Side-chain recognition between a nanobody and a helix-turn-helix protein

The target is an HTH cro/C1-type domain-containing protein, with this sequence: MQVRTRIQELRKQGKITQEELADALGVTRQTIISLENGKYNASLQLAYKIARFFDKTIEEVFLFEEEETVCG

The starting design is a nanobody of 119 residues: QVQLQESGGGLVQAGGSLRLSCAASGTIFSKTRMGWYRQAPGKQREWVAGISSTGFALYADFVKGRFTISRDNAKNTVFLQMNSLKPEDTAVYYCNRIAGPGASEDDPWGKGTQVTVSS

Predicted structure:
């Protein structure tokens, strides 16, 4: 299952590389790449850390559009 | 139109400490995530630490345990306490916004503050 994310956009706004974000979150660079490409199911703990790092809610960062096909 | 003024750098011997300050204006500081970055001669700028608007801090792996980021929202200032400094920490240190109202990848950089650590 793919989950679209705003991680790449937010990371670039923060002037941070994939490797730097990975180090800050305690994950591998490959994990960040997979998250940005929507190919990784983040644990709740990881999703929370990412959202908190960018001062966003989880839903503002992780876009669950497949479950909201009717916009609502 | 964020304006960033770094200070507190200097020359210090290995094992020493410095406290950097960054005054920010032109932003809603209390809603802004702030970060410290550094650039050594001949290298690309690298992220060092970040602090959320509520004080949640994250650090690059290479500095965790030696540096502490903090903020004073009343003074629109972010700090970096650097302890146990090593020659490899020698760099110009910059602050900037990570996120918040008006934050952009094109935000201007300040002049930075030079930190030089001798052996």
């Amino acid at each position: 299952m793919q989950v679209r994310t705003r991680i790449q956009e937010l990371r670039k706004q923060g002037k941070i590389t994939q490797e730097e974000l990975a180090d800050a979150l305690g994950v591998t660079r490959q994990t960040i790449i997979s998250l940005e490409n929507g190919k990784y199911n983040a644990s709740l703990q990881l999703a929370y850390k990412i959202a908190r790092f960018f001062d966003k809610t989880i839903e503002e960062v992780f876009l669950f559009e497949e479950e909201e096909t009717v916009c609502g | 139109q964020v304006q960033l003024q770094e200070s507190g750098g200097g020359l210090v011997q290995a094992g020493g400490s410095l406290r950097l300050s960054c005054a920010a204006s032109g932003t809603i500081f209390s809603k802004t995530r702030m970060g410290w970055y550094r650039q050594a001669p001949g290298k690309q700028r690298e992220w060092v630490a970040g602090i959320s608007s509520t004080g949640f801090a994250l650090y690059a792996d290479f500095v965790k345990g030696r540096f502490t980021i903090s903020r004073d929202n009343a003074k629109n200032t972010v700090f970096l306490q650097m302890n146990s400094l090593k020659p490899e920490d020698t760099a110009v240190y910059y602050c900037n916004r990570i996120a918040g109202p008006g934050a952009s990848e094109d935000d201007p950089w300040g002049k930075g503050t030079q930190v030089t650590v001798s052996s």

Residues are numbered sequentially along each chain, without an antibody numbering scheme. All structures and outcomes here are computed, and none has been confirmed by experiment.

The nanobody uses both its framework and its loops. Framework residues Tyr37 and Trp109, with Asn96 and Asp107 of CDR3, surround the target's Lys15, which lies in a loop. Framework Trp47 rests on target Ile16, Glu20, Ala24 and Phe53, while CDR2 meets target Arg52, Phe53 and Asp55. Each trial is compared with the parent sequence, the best design up to that point.

Trial 1. With aspartate in place of Ser53 and phenylalanine in place of Ile98, the predicted interaction with the target is weakened. In CDR2, a hydrogen bond to target Asp55 gives way to two neighboring negative charges. In CDR3, Phe98 keeps the contacts with target Gly14 and Phe53 and adds Ile16. Repulsion is a plausible cause, though neither substitution is tested alone.

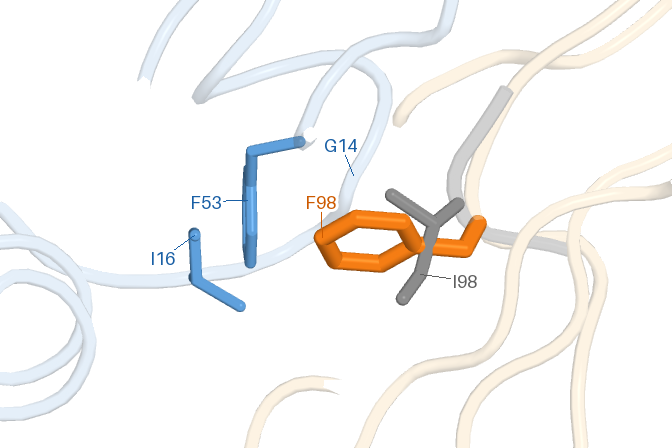
Phenylalanine (orange) in place of Ile98 (gray), with target Gly14, Ile16 and Phe53 in blue. Throughout, dashed lines are the polar contacts of just the one model drawn; the discussion ignores those that don't recur across predictions.

Trial 2. Serine in place of both Gly102 and Glu105 reduces predicted binding. In the parent's CDR3, Gly102 has no persistent contact and Glu105 only grazes target Lys12, Gln13 and Lys15. The variant cannot be placed reliably on the target, a result these sparse contacts do not explain.

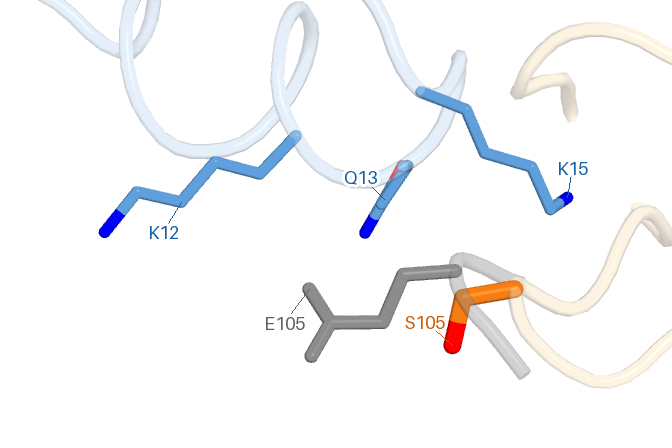
Serine in place of Glu105, with target Lys12, Gln13 and Lys15.

Trial 3. For glutamine in place of Leu58, the computed verdict is worse. The CDR2 leucine lies against target Phe53, and with glutamine the binding geometry becomes uncertain. A polar amide is probably a poor replacement for a hydrocarbon beside this aromatic ring.

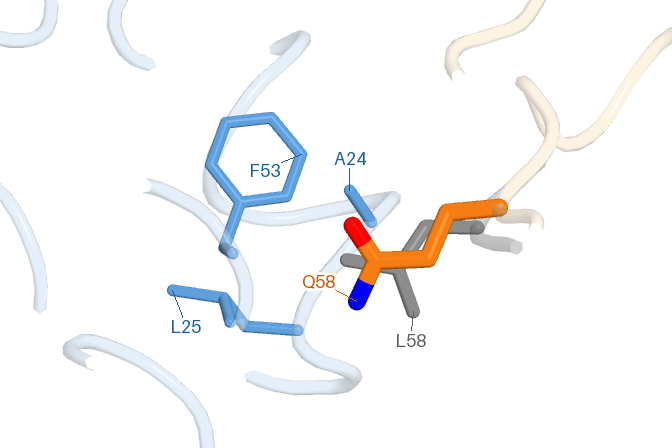
Glutamine in place of Leu58, with target Ala24, Leu25 and Phe53.

Trial 4. Valine in place of Phe56 is expected to leave the binder about equally potent. The CDR2 phenylalanine rests on target Arg52, which the shorter valine hardly reaches. Elsewhere, the binder's Ala99 gains contact with target Phe54, perhaps offsetting the loss. The parent sequence is retained.

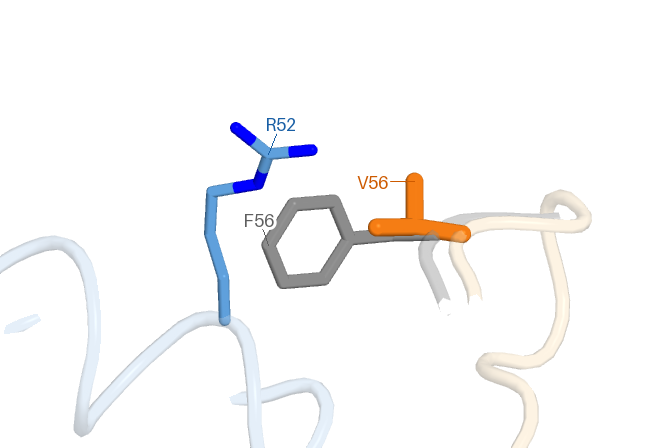
Valine in place of Phe56, with target Arg52.

Trial 5. With tyrosine in place of both Phe56 and Glu105, the modelled interaction is weakened. The parent's Phe56 lies on target Arg52 and its Glu105 brushes the region around target Lys15, but the variant has no dependable pose. One substitution adds a hydroxyl and the other trades a charge for a ring, and their effects cannot be separated here.

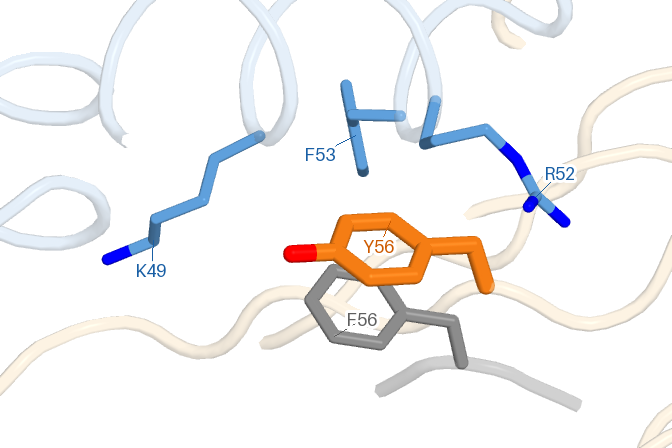
Tyrosine in place of Phe56, with target Lys49, Arg52 and Phe53.

Trial 6. Tyrosine in place of Arg33 lowers predicted binding. This CDR1 arginine lightly touches target Phe53, Phe54 and Asp55, and the variant settles into no clear arrangement. A rigid, bulky ring may fit here less readily than the flexible arginine.

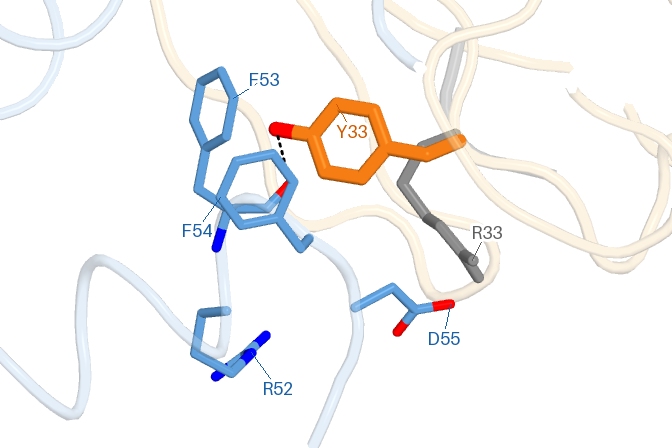
Tyrosine in place of Arg33, with target Arg52, Phe53, Phe54 and Asp55.

Trial 7. For arginine in place of Ser53, the prediction is worse. Serine's hydrogen bond to target Asp55 is replaced by packing and a salt bridge, so the contacts alone do not account for the decline. Since the aspartate variant also fares worse, the site may prefer a small, neutral hydrogen-bond donor to either charge.

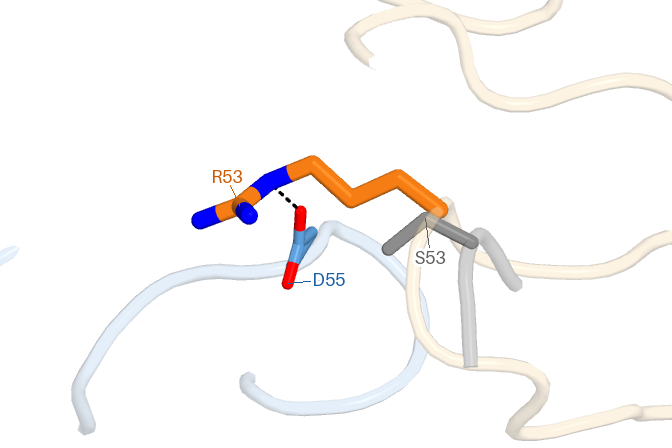
Arginine in place of Ser53, with target Asp55.

Trial 8. Phenylalanine in place of Asn96 is expected to make the binder less potent. Asparagine sits against target Lys15, whereas the variant has no well-defined position on the target. A large ring may crowd a lysine already enclosed by other binder side chains.

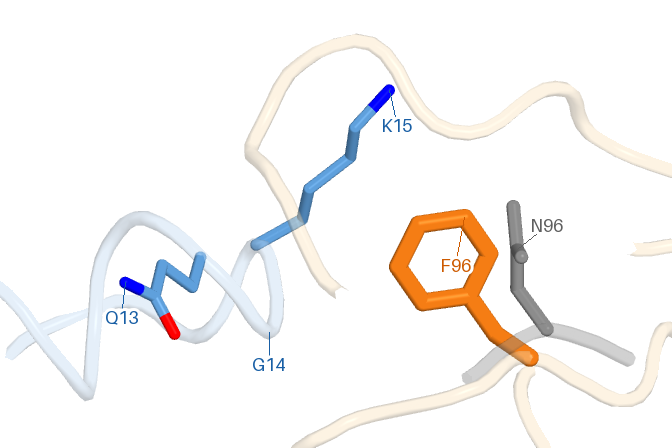
Phenylalanine in place of Asn96, with target Gln13, Gly14 and Lys15.

Trial 9. With serine in place of Phe56 and histidine in place of Asn96, the predicted interaction is greatly weakened. The original residues contact target Arg52 and Lys15 respectively, and no reliable complex emerges without them. Lost nonpolar surface at 56, another ring at 96, or both could be responsible.

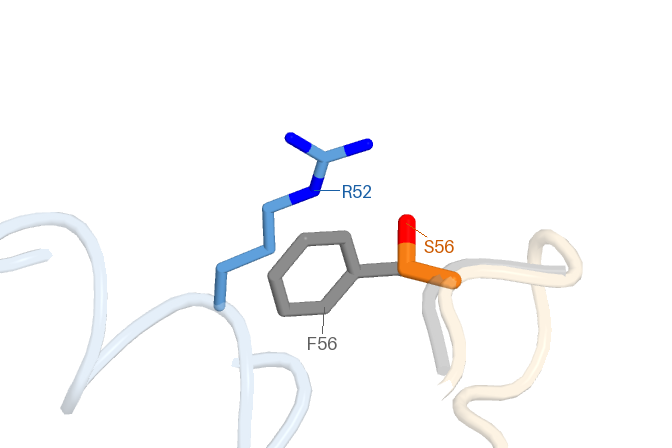
Serine in place of Phe56, laid onto the parent's pose, with target Arg52.

Trial 10. Methionine in place of Phe56, with phenylalanine in place of Tyr59, does essentially nothing to predicted binding. Methionine preserves the packing on target Arg52, and position 59 loses only a faint contact with target Ala24. As with valine, a nonaromatic, hydrophobic residue seems adequate at 56. The parent sequence stands.

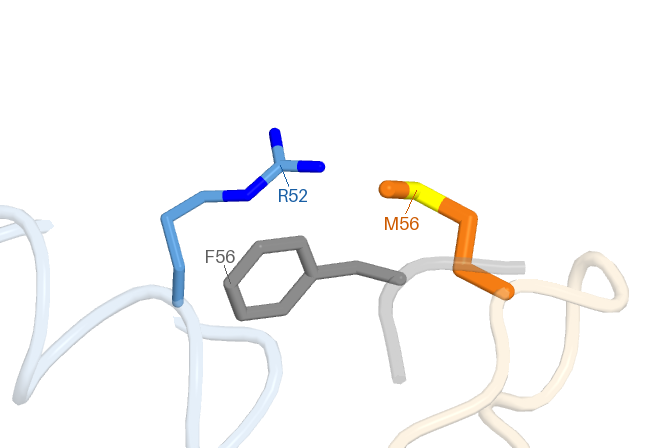
Methionine in place of Phe56, with target Arg52.

Trial 11. For serine in place of Leu58 and isoleucine in place of Asp107, the computed verdict is far worse. The leucine that covers target Phe53 and the aspartate that forms a salt bridge with target Lys15 are both removed, and the pose becomes uncertain. Either loss could contribute.

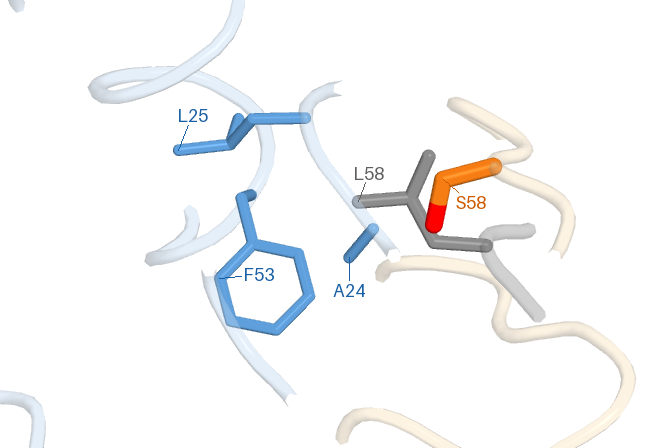
Serine in place of Leu58, with target Ala24, Leu25 and Phe53.

Trial 12. Tyrosine in place of Phe56, with aspartate in place of Asn96, is expected to make the binder more potent. Tyr56 extends its packing from target Arg52 to Lys49 and Phe53, and Asp96 forms a salt bridge with target Lys15. The binder's Ser52 now meets target Phe53 and Ile98 meets target Gln13, while Trp47 leaves that phenylalanine and CDR3 loses backbone hydrogen bonds to target Gly14 and Lys15. Tyr56 also appears in trial 5, so its partner substitution evidently matters. Both substitutions enter the parent sequence.

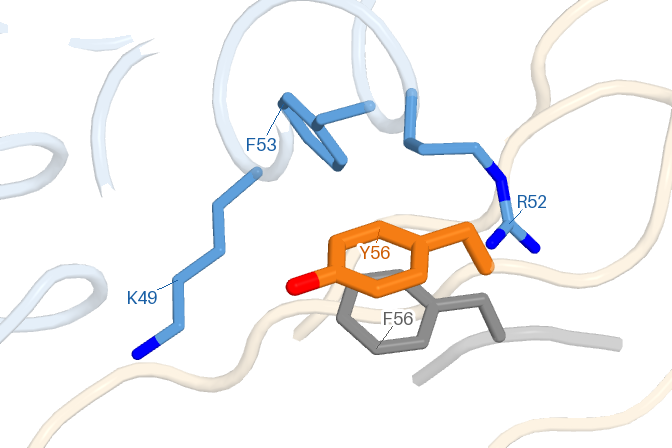
Tyrosine in place of Phe56, with target Lys49, Arg52 and Phe53.

Trial 13. With aspartate in place of Ile28 and threonine in place of Arg33, the predicted interaction is strengthened. Position 28 has no lasting contact in either form. Where arginine leaned on target Phe54 and Asp55, threonine packs on Phe53 and hydrogen-bonds to its backbone and to Asp55. The binder's Ile98 gains packing on target Ile16 and Phe53, and trades packing on Gln13 for a backbone hydrogen bond. A short side chain at 33 may permit a closer fit, although its effect is not isolated. Both substitutions are carried forward.

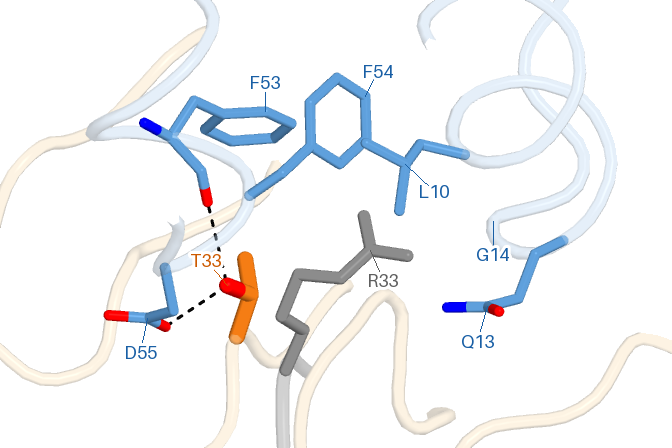
Threonine in place of Arg33, with target Leu10, Gln13, Gly14, Phe53, Phe54 and Asp55.

Trial 14. Glutamate in place of Thr33, with glycine in place of Leu58, sharply reduces predicted binding. Threonine's hydrogen bonds and leucine's packing on target Ala24, Leu25 and Phe53 are given up together, and the variant cannot be positioned with confidence. Glutamate may repel target Asp55, while glycine would leave the hydrophobic patch uncovered.

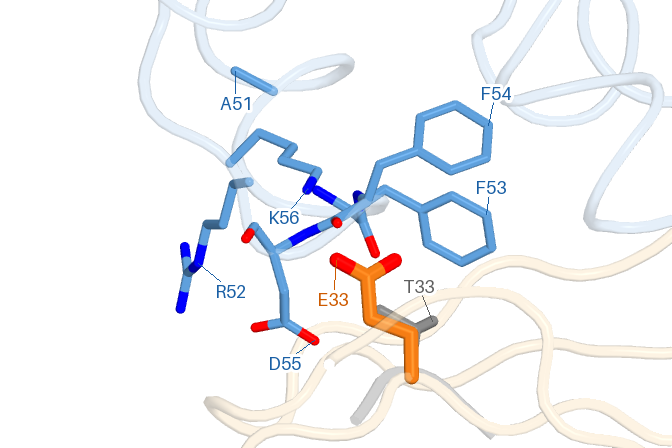
Glutamate in place of Thr33, laid onto the parent's pose, with target residues Ala51 through Lys56.

Trial 15. For asparagine in place of Asp96, the prediction is better. Restoring the original residue exchanges the salt bridge with target Lys15 for a glancing contact, but the binder's Arg97 and Ser104 both gain backbone hydrogen bonds with that lysine. The neutral amide may let CDR3 settle more favorably, and the result suggests that Tyr56 supplied the gain in trial 12. Asn96 is kept.

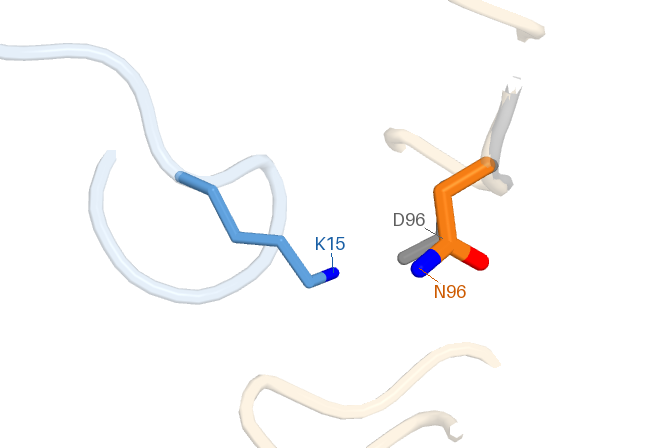
Asparagine in place of Asp96, with target Lys15.

Trial 16. Arginine in place of Tyr59 is expected to leave potency about the same. Both residues only skim target Ala24. The binder's Trp47 regains target Phe53 and its Asp61 adds a backbone hydrogen bond with target Asp23, without net benefit. The parent sequence is unchanged.

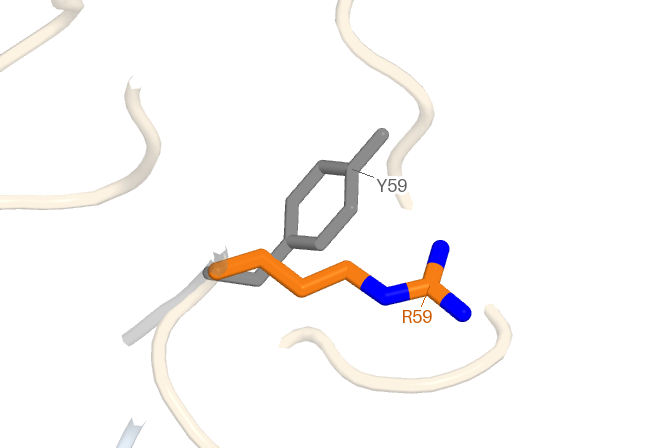
Arginine in place of Tyr59, with no target residue near enough to be drawn.

The best design is the product of trial 15, which carries Asp28, Thr33 and Tyr56 and is predicted, with a confidently modelled interface, to bind far better than the starting design: QVQLQESGGGLVQAGGSLRLSCAASGTDFSKTTMGWYRQAPGKQREWVAGISSTGYALYADFVKGRFTISRDNAKNTVFLQMNSLKPEDTAVYYCNRIAGPGASEDDPWGKGTQVTVSS

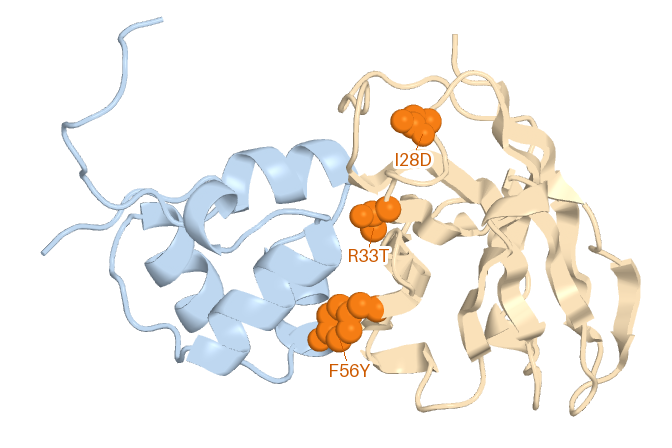
The final complex, with the target pale blue, the binder pale orange and side chains that differ from the start as orange spheres.

The predictions favor a binder that covers the target's Phe53 with nonpolar surface and complements the polar groups around it. Leu58 and Ile98 supply much of that cover, with Trp47 on the adjoining Ile16 and Ala24. Tyrosine at 56 spans target Lys49, Arg52 and Phe53, though other hydrophobic residues are tolerated. Target Asp55 is best met by small hydroxyl side chains, Thr33 and Ser53. Target Lys15 is held by Tyr37, Trp109 and backbone hydrogen bonds from CDR3, with neutral asparagine preferred at 96, while position 59 appears permissive.

The predictions disfavor polar or very small residues at 58, rings at 33 or 96, and acidic residues facing target Asp55, although some of this evidence comes from paired substitutions. An added salt bridge is no assurance of improvement: at both 53 and 96, the neutral residue gives the better computed binding.